# Mutating a minibinder against an NADPH-dependent FMN reductase

An arginine stood out at the binding site, a long, positively charged side chain on a helix amid mostly nonpolar neighbors. It belonged to the target, an NADPH-dependent FMN reductase from Actinomycetes, possibly represented here by a single domain. All structures and binding effects described here were computed, and none was measured in a laboratory.

Target sequence: MITTVVAGNPKPASRTLDAATVVLERLTGRAPDHVVDVIDLGAGLLGWGDPAVSDAVRTVAGSDLVVVASPTFKATYTGVLKLFLDQFGTGDGLAGVVAVPLMLGAGPAHALAPEVFLKPVLVELGATVVAQPCT

Starting binder, 92 residues: RDRYRVERAVEDEDDGLDFSVVARSSSGDTVRALVIYLEEADSPDYDVELFFIYLEFDRSDRIIGPGLVRVRVRRDATAREIAEAFLDEINR

The arginine was the target's R26. Nearby lay its helical V23 and L27, strand residues L65, V98 and V100, N-terminal M1, and a loop running from T128 to P133. The binder faced this surface mainly with its strands. Each variant was made from, and compared with, the best design so far, called the template.

## F57Y+I63H+L68Y

With F57Y+I63H+L68Y, predicted binding deteriorated sharply versus the template. The binder's F57 had rested on target M1, I63 on target M1, L65 and V98, and L68 on target A131, Q132 and P133. The variant could not be placed reliably, so its contacts were unknown. Each mutation put a polar group into a hydrophobic contact, where burial without a hydrogen-bond partner would be costly, but none could be blamed individually.

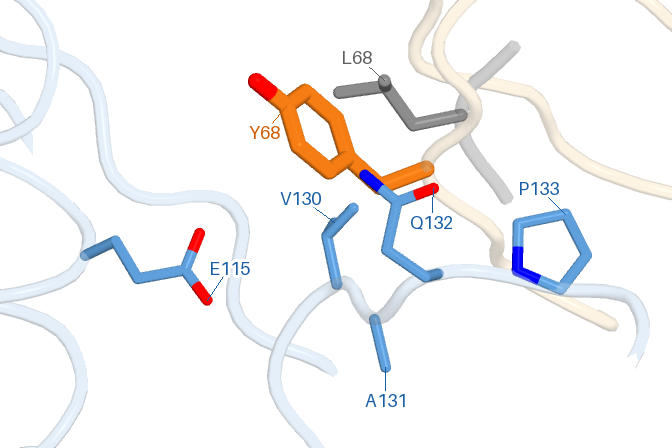
L68Y beside target V130, A131, Q132 and P133, with the old side chain gray, the new one orange and target residues blue. Only one of the repeated predictions is pictured each time, with dashes for its possible hydrogen bonds; the text goes by what most predictions agree on, which may be fewer bonds.

## L34R+D61M+R70N

Against the same template, L34R+D61M+R70N was predicted to be far worse, and no dependable complex emerged. Binder L34 had packed against target V23 and R26, whereas D61 and R70 had only grazed target M1 and T135, respectively. L34R was the likeliest culprit, since it would bring a positive charge up to the target's arginine, although it was not tested alone.

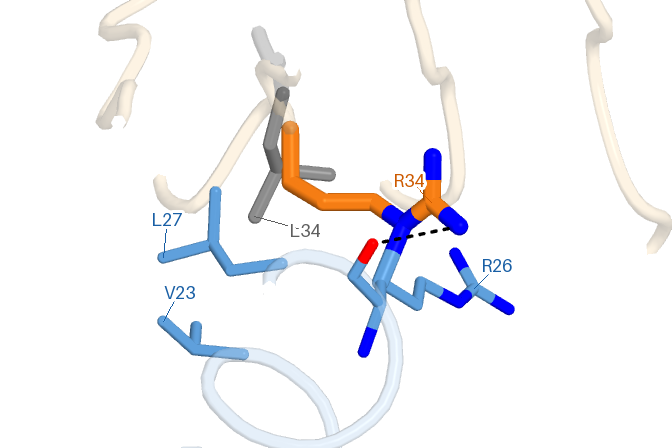
L34R near target V23, R26 and L27.

## P66H+R70E

After P66H+R70E, the binder was predicted to hold the target more tightly than the template did. Binder P66 had lain against target V130, and histidine kept that contact while also reaching T128. Glutamate at binder position 70 gave up the arginine's faint touch on target T135. The wider reach of histidine may have helped, as may the removal of proline from a strand or the charge reversal. Both mutations entered the template.

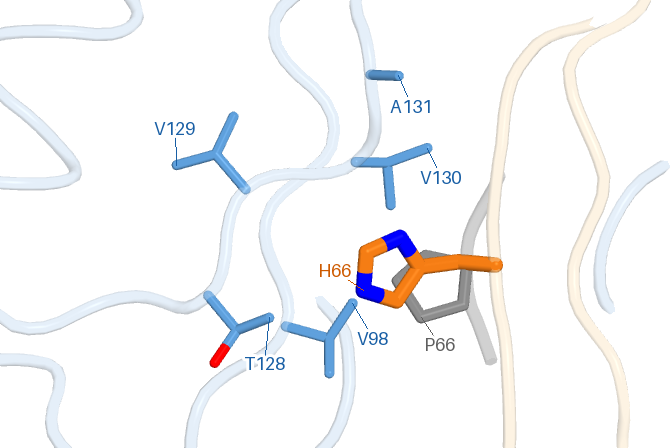
P66H with target V98, T128, V129 and V130.

## D12N+L34V+L68V

In the model, D12N+L34V+L68V appeared favorable to binding. Binder D12 had formed a salt bridge with target R26, whereas asparagine made no lasting contact. V34 packed on target R26 and L27 instead of V23 and R26, and V68 kept target A131 and Q132 but released P133. Elsewhere, binder S20 met target R26, and binder I53 reached target V100.

Valine suits β-strands, and the two shorter side chains may have let the sheet settle more closely. All three mutations were carried forward. In this new template, the salt bridge to target R26 came from binder D18.

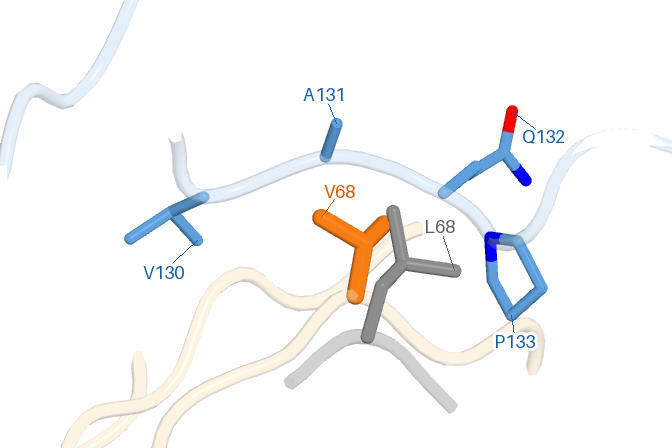
L68V alongside target V130, A131, Q132 and P133.

## A33L+F57V

With A33L+F57V, predicted binding held roughly steady versus the template, which was retained. Binder position 33 stayed peripheral, with leucine only brushing target R26 and L27. F57 had covered target M1 and L27, while valine reached only M1.

Binder R32 gained target G29, V34 gained target V23, and D61 formed a backbone-to-backbone hydrogen bond with target M1. Meanwhile, binder S20 left target R26 and H66 left target T128. These shifts may have canceled out, and the ring at position 57 was dispensable in this setting.

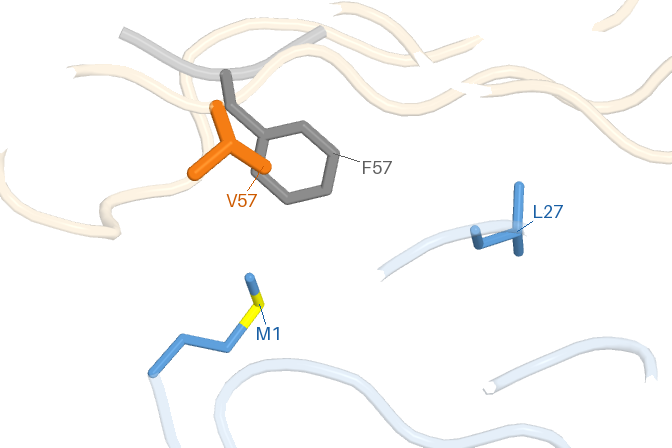
F57V next to target M1 and L27.

## N12L+V34I+H66S

The computed comparison put N12L+V34I+H66S below the template. Binder L12 packed on target R26, which asparagine had not, and I34 added target V23 to the valine's contacts with R26 and L27. S66 kept target V130 but lost T128, and the salt bridge from binder D18 to target R26 disappeared. The added nonpolar packing apparently did not compensate, perhaps because leucine beside the arginine displaced a charged partner.

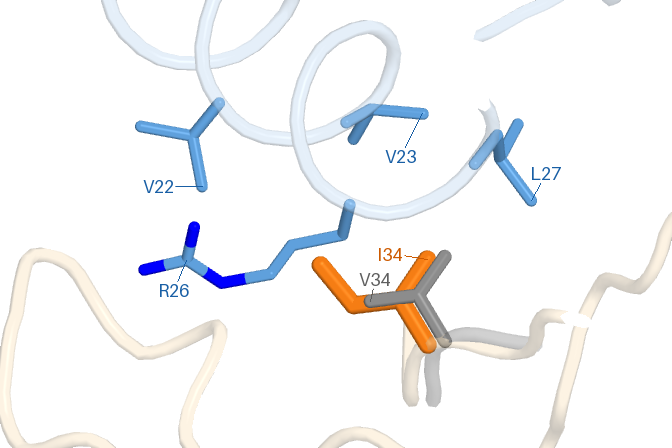
V34I facing target V22, V23, R26 and L27.

## Y37H+I63R+G67Y

After Y37H+I63R+G67Y, the binder was expected to hold the target far more loosely than the template did. Its position on the target was too uncertain to assign contacts. Binder Y37 had leaned on target A111, G67 had skimmed target V130, and I63 had nestled among target M1, L65 and V98. Arginine would put a charge into that hydrophobic cluster, and tyrosine in place of glycine might crowd the interface. Either could have contributed.

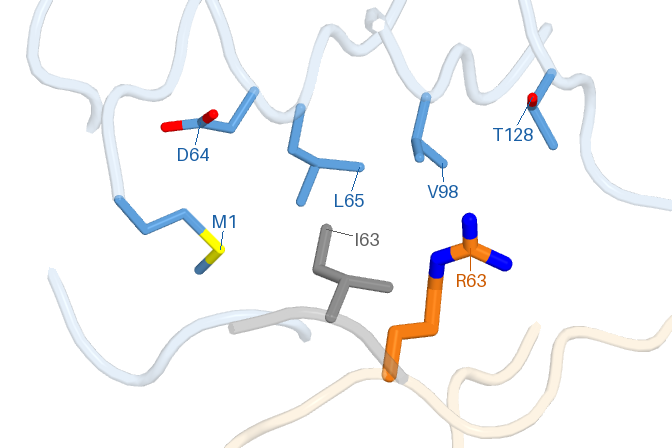
I63R among target M1, D64, L65, V98 and T128.

## D18W+H66I

Placed in the template, D18W+H66I seemed strongly unfavorable to predicted binding. Tryptophan abolished the salt bridge from binder position 18 to target R26 and found no stable contact in exchange. Like the earlier serine, binder I66 retained target V130 without T128. Because A33L+F57V had shed the T128 contact at no evident net cost, the missing salt bridge was the more persuasive explanation, though the two mutations were not separated.

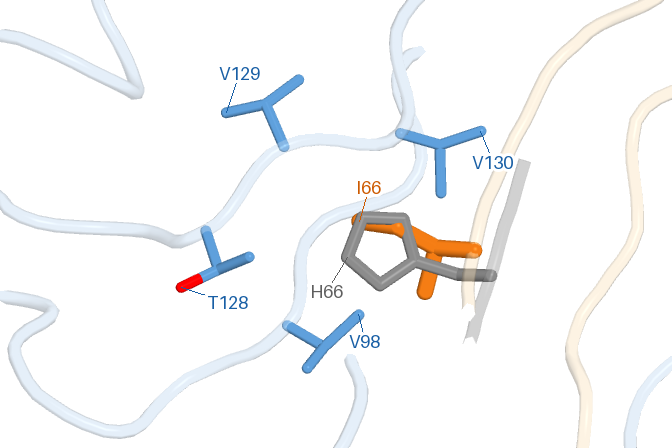
H66I beside target V98, T128, V129 and V130.

## I36W+V68N

With I36W+V68N, modelled binding declined versus the template. Binder I36 had scarcely reached target V23, whereas tryptophan spread over V23, V100, L102, Q132 and P133 and hydrogen-bonded to Q132. Binder N68 traded the valine's packing on target A131 and Q132 for a hydrogen bond to the A131 backbone and contact with P133.

Binder I53, however, shifted from target V100 to P133, while S20 lost target R26 and Y37 lost target A111. The bulky indole may have made its contacts by displacing its neighbors, and the new hydrogen bonds may not have repaid the cost of shedding water.

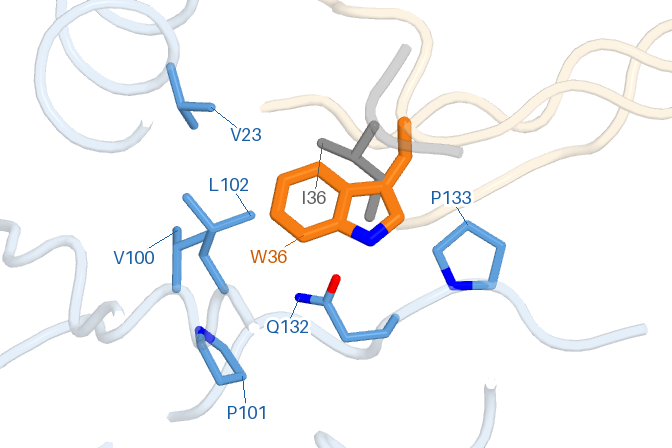
I36W with target V23, V100, L102, Q132 and P133.

## S20Q+Y37F+Y54A

Relative to the template, S20Q+Y37F+Y54A came out far worse in the prediction. Binder Q20 still packed on target R26, but F37 only grazed target A111 and T135, where tyrosine had rested on A111. A54 lost the tyrosine's marginal contacts with target L27 and V130. Binder I53 also came away from target V100, and V68 from target A131. The direct losses were modest for so large a drop, so removing Y54 may have unsettled the binder's own sheet.

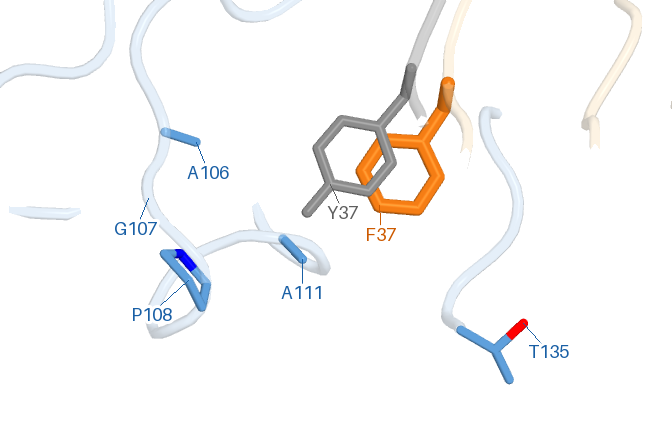
Y37F near target A106, G107, P108, A111 and T135.

## V34P+I53F

After V34P+I53F, the binder's predicted grip was much looser than the template's, and no credible bound arrangement was found. Binder V34 had packed on target R26 and L27, and I53 on target L27 and V100. Proline lacks the backbone NH used in strand pairing, while phenylalanine might not fit a space occupied by isoleucine. Either could have disrupted the center of the interface.

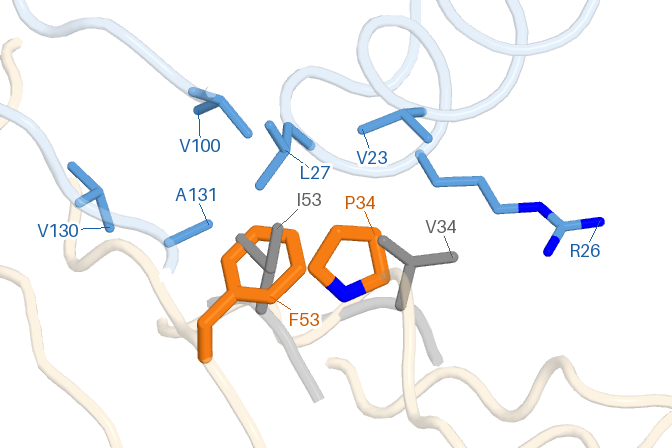
I53F and V34P opposite target V23, R26, L27, V100 and V130.

## D18E+S20V+R32Q

The prediction suggested that D18E+S20V+R32Q was highly unfavorable to binding in the template. Binder V20 still touched target R26, and Q32 lay on target L27 and T28 as arginine had. E18, however, made no persistent contact, so the salt bridge to target R26 was lost although the negative charge remained. Glutamate's extra methylene may have misplaced the carboxylate, or the accompanying mutations may have disturbed the pairing.

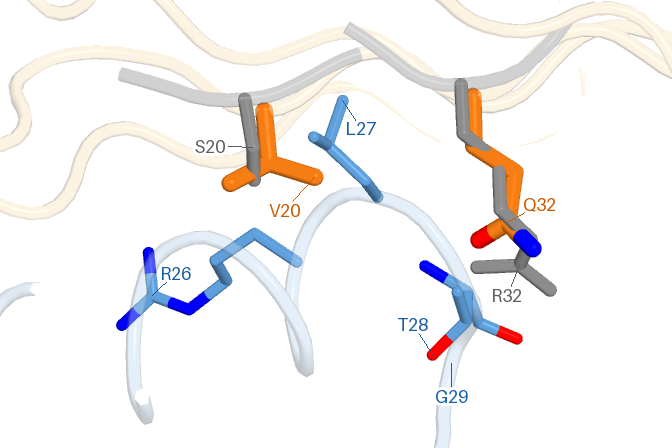
R32Q and S20V beside target R26, L27, T28 and G29.

## Y37G+A41S

With Y37G+A41S, predicted binding stayed about level with the template, which remained unchanged. Glycine removed the contact between binder Y37 and target A111, and binder position 41 had no regular target contact as either alanine or serine. The tyrosine thus appeared to contribute little, suggesting that the earlier declines involving Y37H and Y37F owed more to their companion mutations.

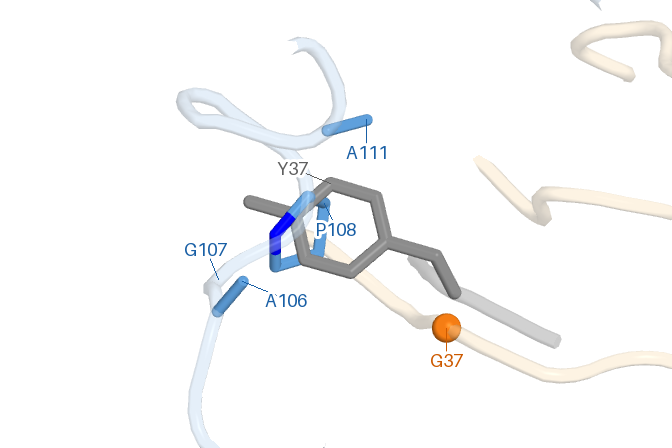
Y37G with target A106, G107, P108 and A111.

## I53V+I63V

Compared with the template, I53V+I63V was computed to bind less well. Each mutation removed a single carbon. Binder V53 kept target L27 but touched V130 instead of V100. V63 only just reached target M1, losing the isoleucine's packing on L65 and V98. Valine was probably too short to fill one or both of these hydrophobic spaces.

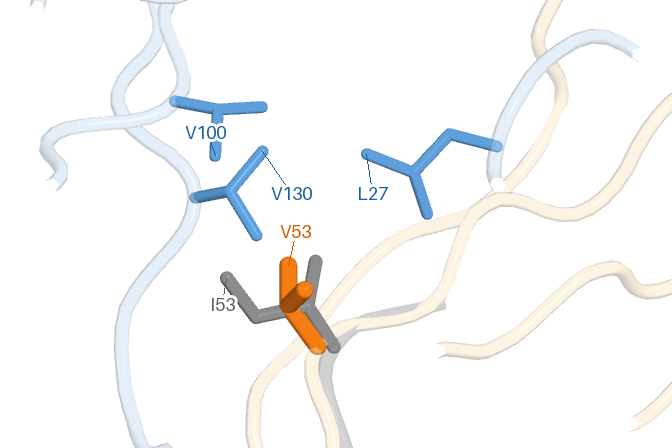
I53V among target L27, V100 and V130.

## D14P+T30V+D88A

After D14P+T30V+D88A, the binder was modelled as holding the target more tightly than the template did. None of these binder positions made sustained contact with the target before or after, and binder H66 lost target T128, so contacts did not explain the gain. Proline can stiffen a loop, valine favors strands and alanine favors helices, which made a steadier binder fold one possibility. All three mutations joined the template.

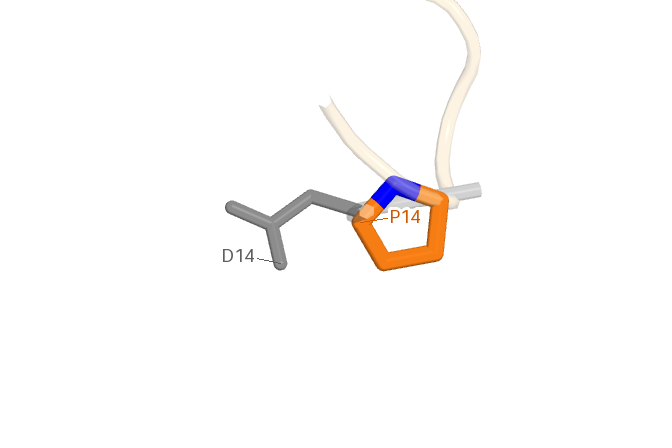
D14P, with no target residue close enough to be drawn.

## L38A+F57I+D58S

L38A+F57I+D58S appeared, by computation, to be severely unfavorable to binding, and the variant had no trustworthy placement on the target. Binder F57 had packed on target M1 and L27, while L38 and D58 had no consistent target contacts. Since valine had been tolerated at position 57, losing the ring was an unconvincing explanation by itself. L38A or D58S may instead have weakened the binder's structure.

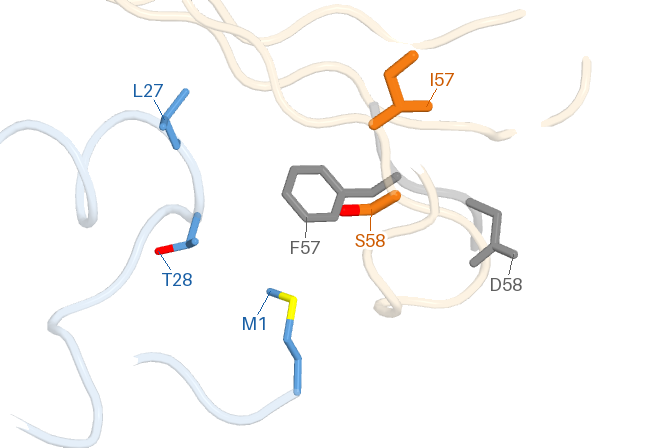
F57I and D58S near target M1, L27 and T28, with the variant laid onto the earlier design's pose.

## The resulting design

The best design combined P66H+R70E, D12N+L34V+L68V and D14P+T30V+D88A. It was predicted to bind far better than the starting binder, with a confidently modelled interface.

Final binder: RDRYRVERAVENEPDGLDFSVVARSSSGDVVRAVVIYLEEADSPDYDVELFFIYLEFDRSDRIIGHGVVEVRVRRDATAREIAEAFLAEINR

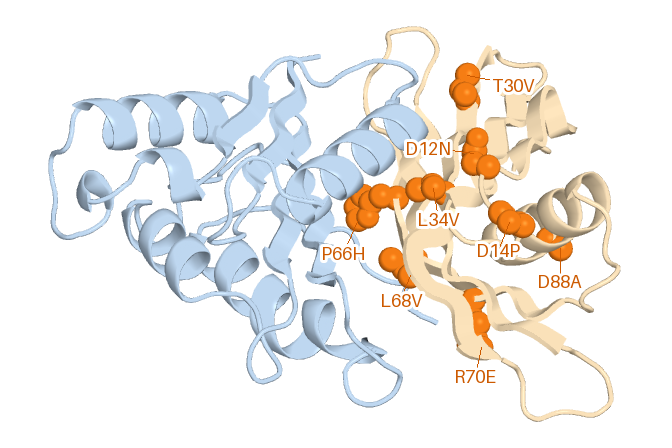
The whole final complex, with the target pale blue, the binder pale orange and side chains that differ from the start as orange spheres.

## What the target wanted from a binder

The predictions favored a closely fitted hydrophobic sheet with a charged partner for target R26. Aspartate at binder position 18 supplied that salt bridge, with S20 and V34 packed alongside, and every variant seen to lose this bridge fared worse. Target L27 was the nonpolar hub, surrounded by binder V34, I53, L55, F57 and R32. Isoleucine was favored at binder position 53, reaching target V100 and V130, and at 63, against target M1, L65 and V98. Binder I36 on target L102, H66 on V130 and V68 on Q132 extended the interface. Binder positions 37 and 57 each accepted a smaller residue in one variant.

The predictions argued against polar or charged residues at binder position 63, arginine or proline at 34, tryptophan at 36, and replacing D18 or either isoleucine at 53 and 63. Because mutations came in groups, these cautions remained inferences. Overall, the computed results favored keeping the hydrophobic fit and the salt bridge over simply adding contacts, and left room for gains away from the interface.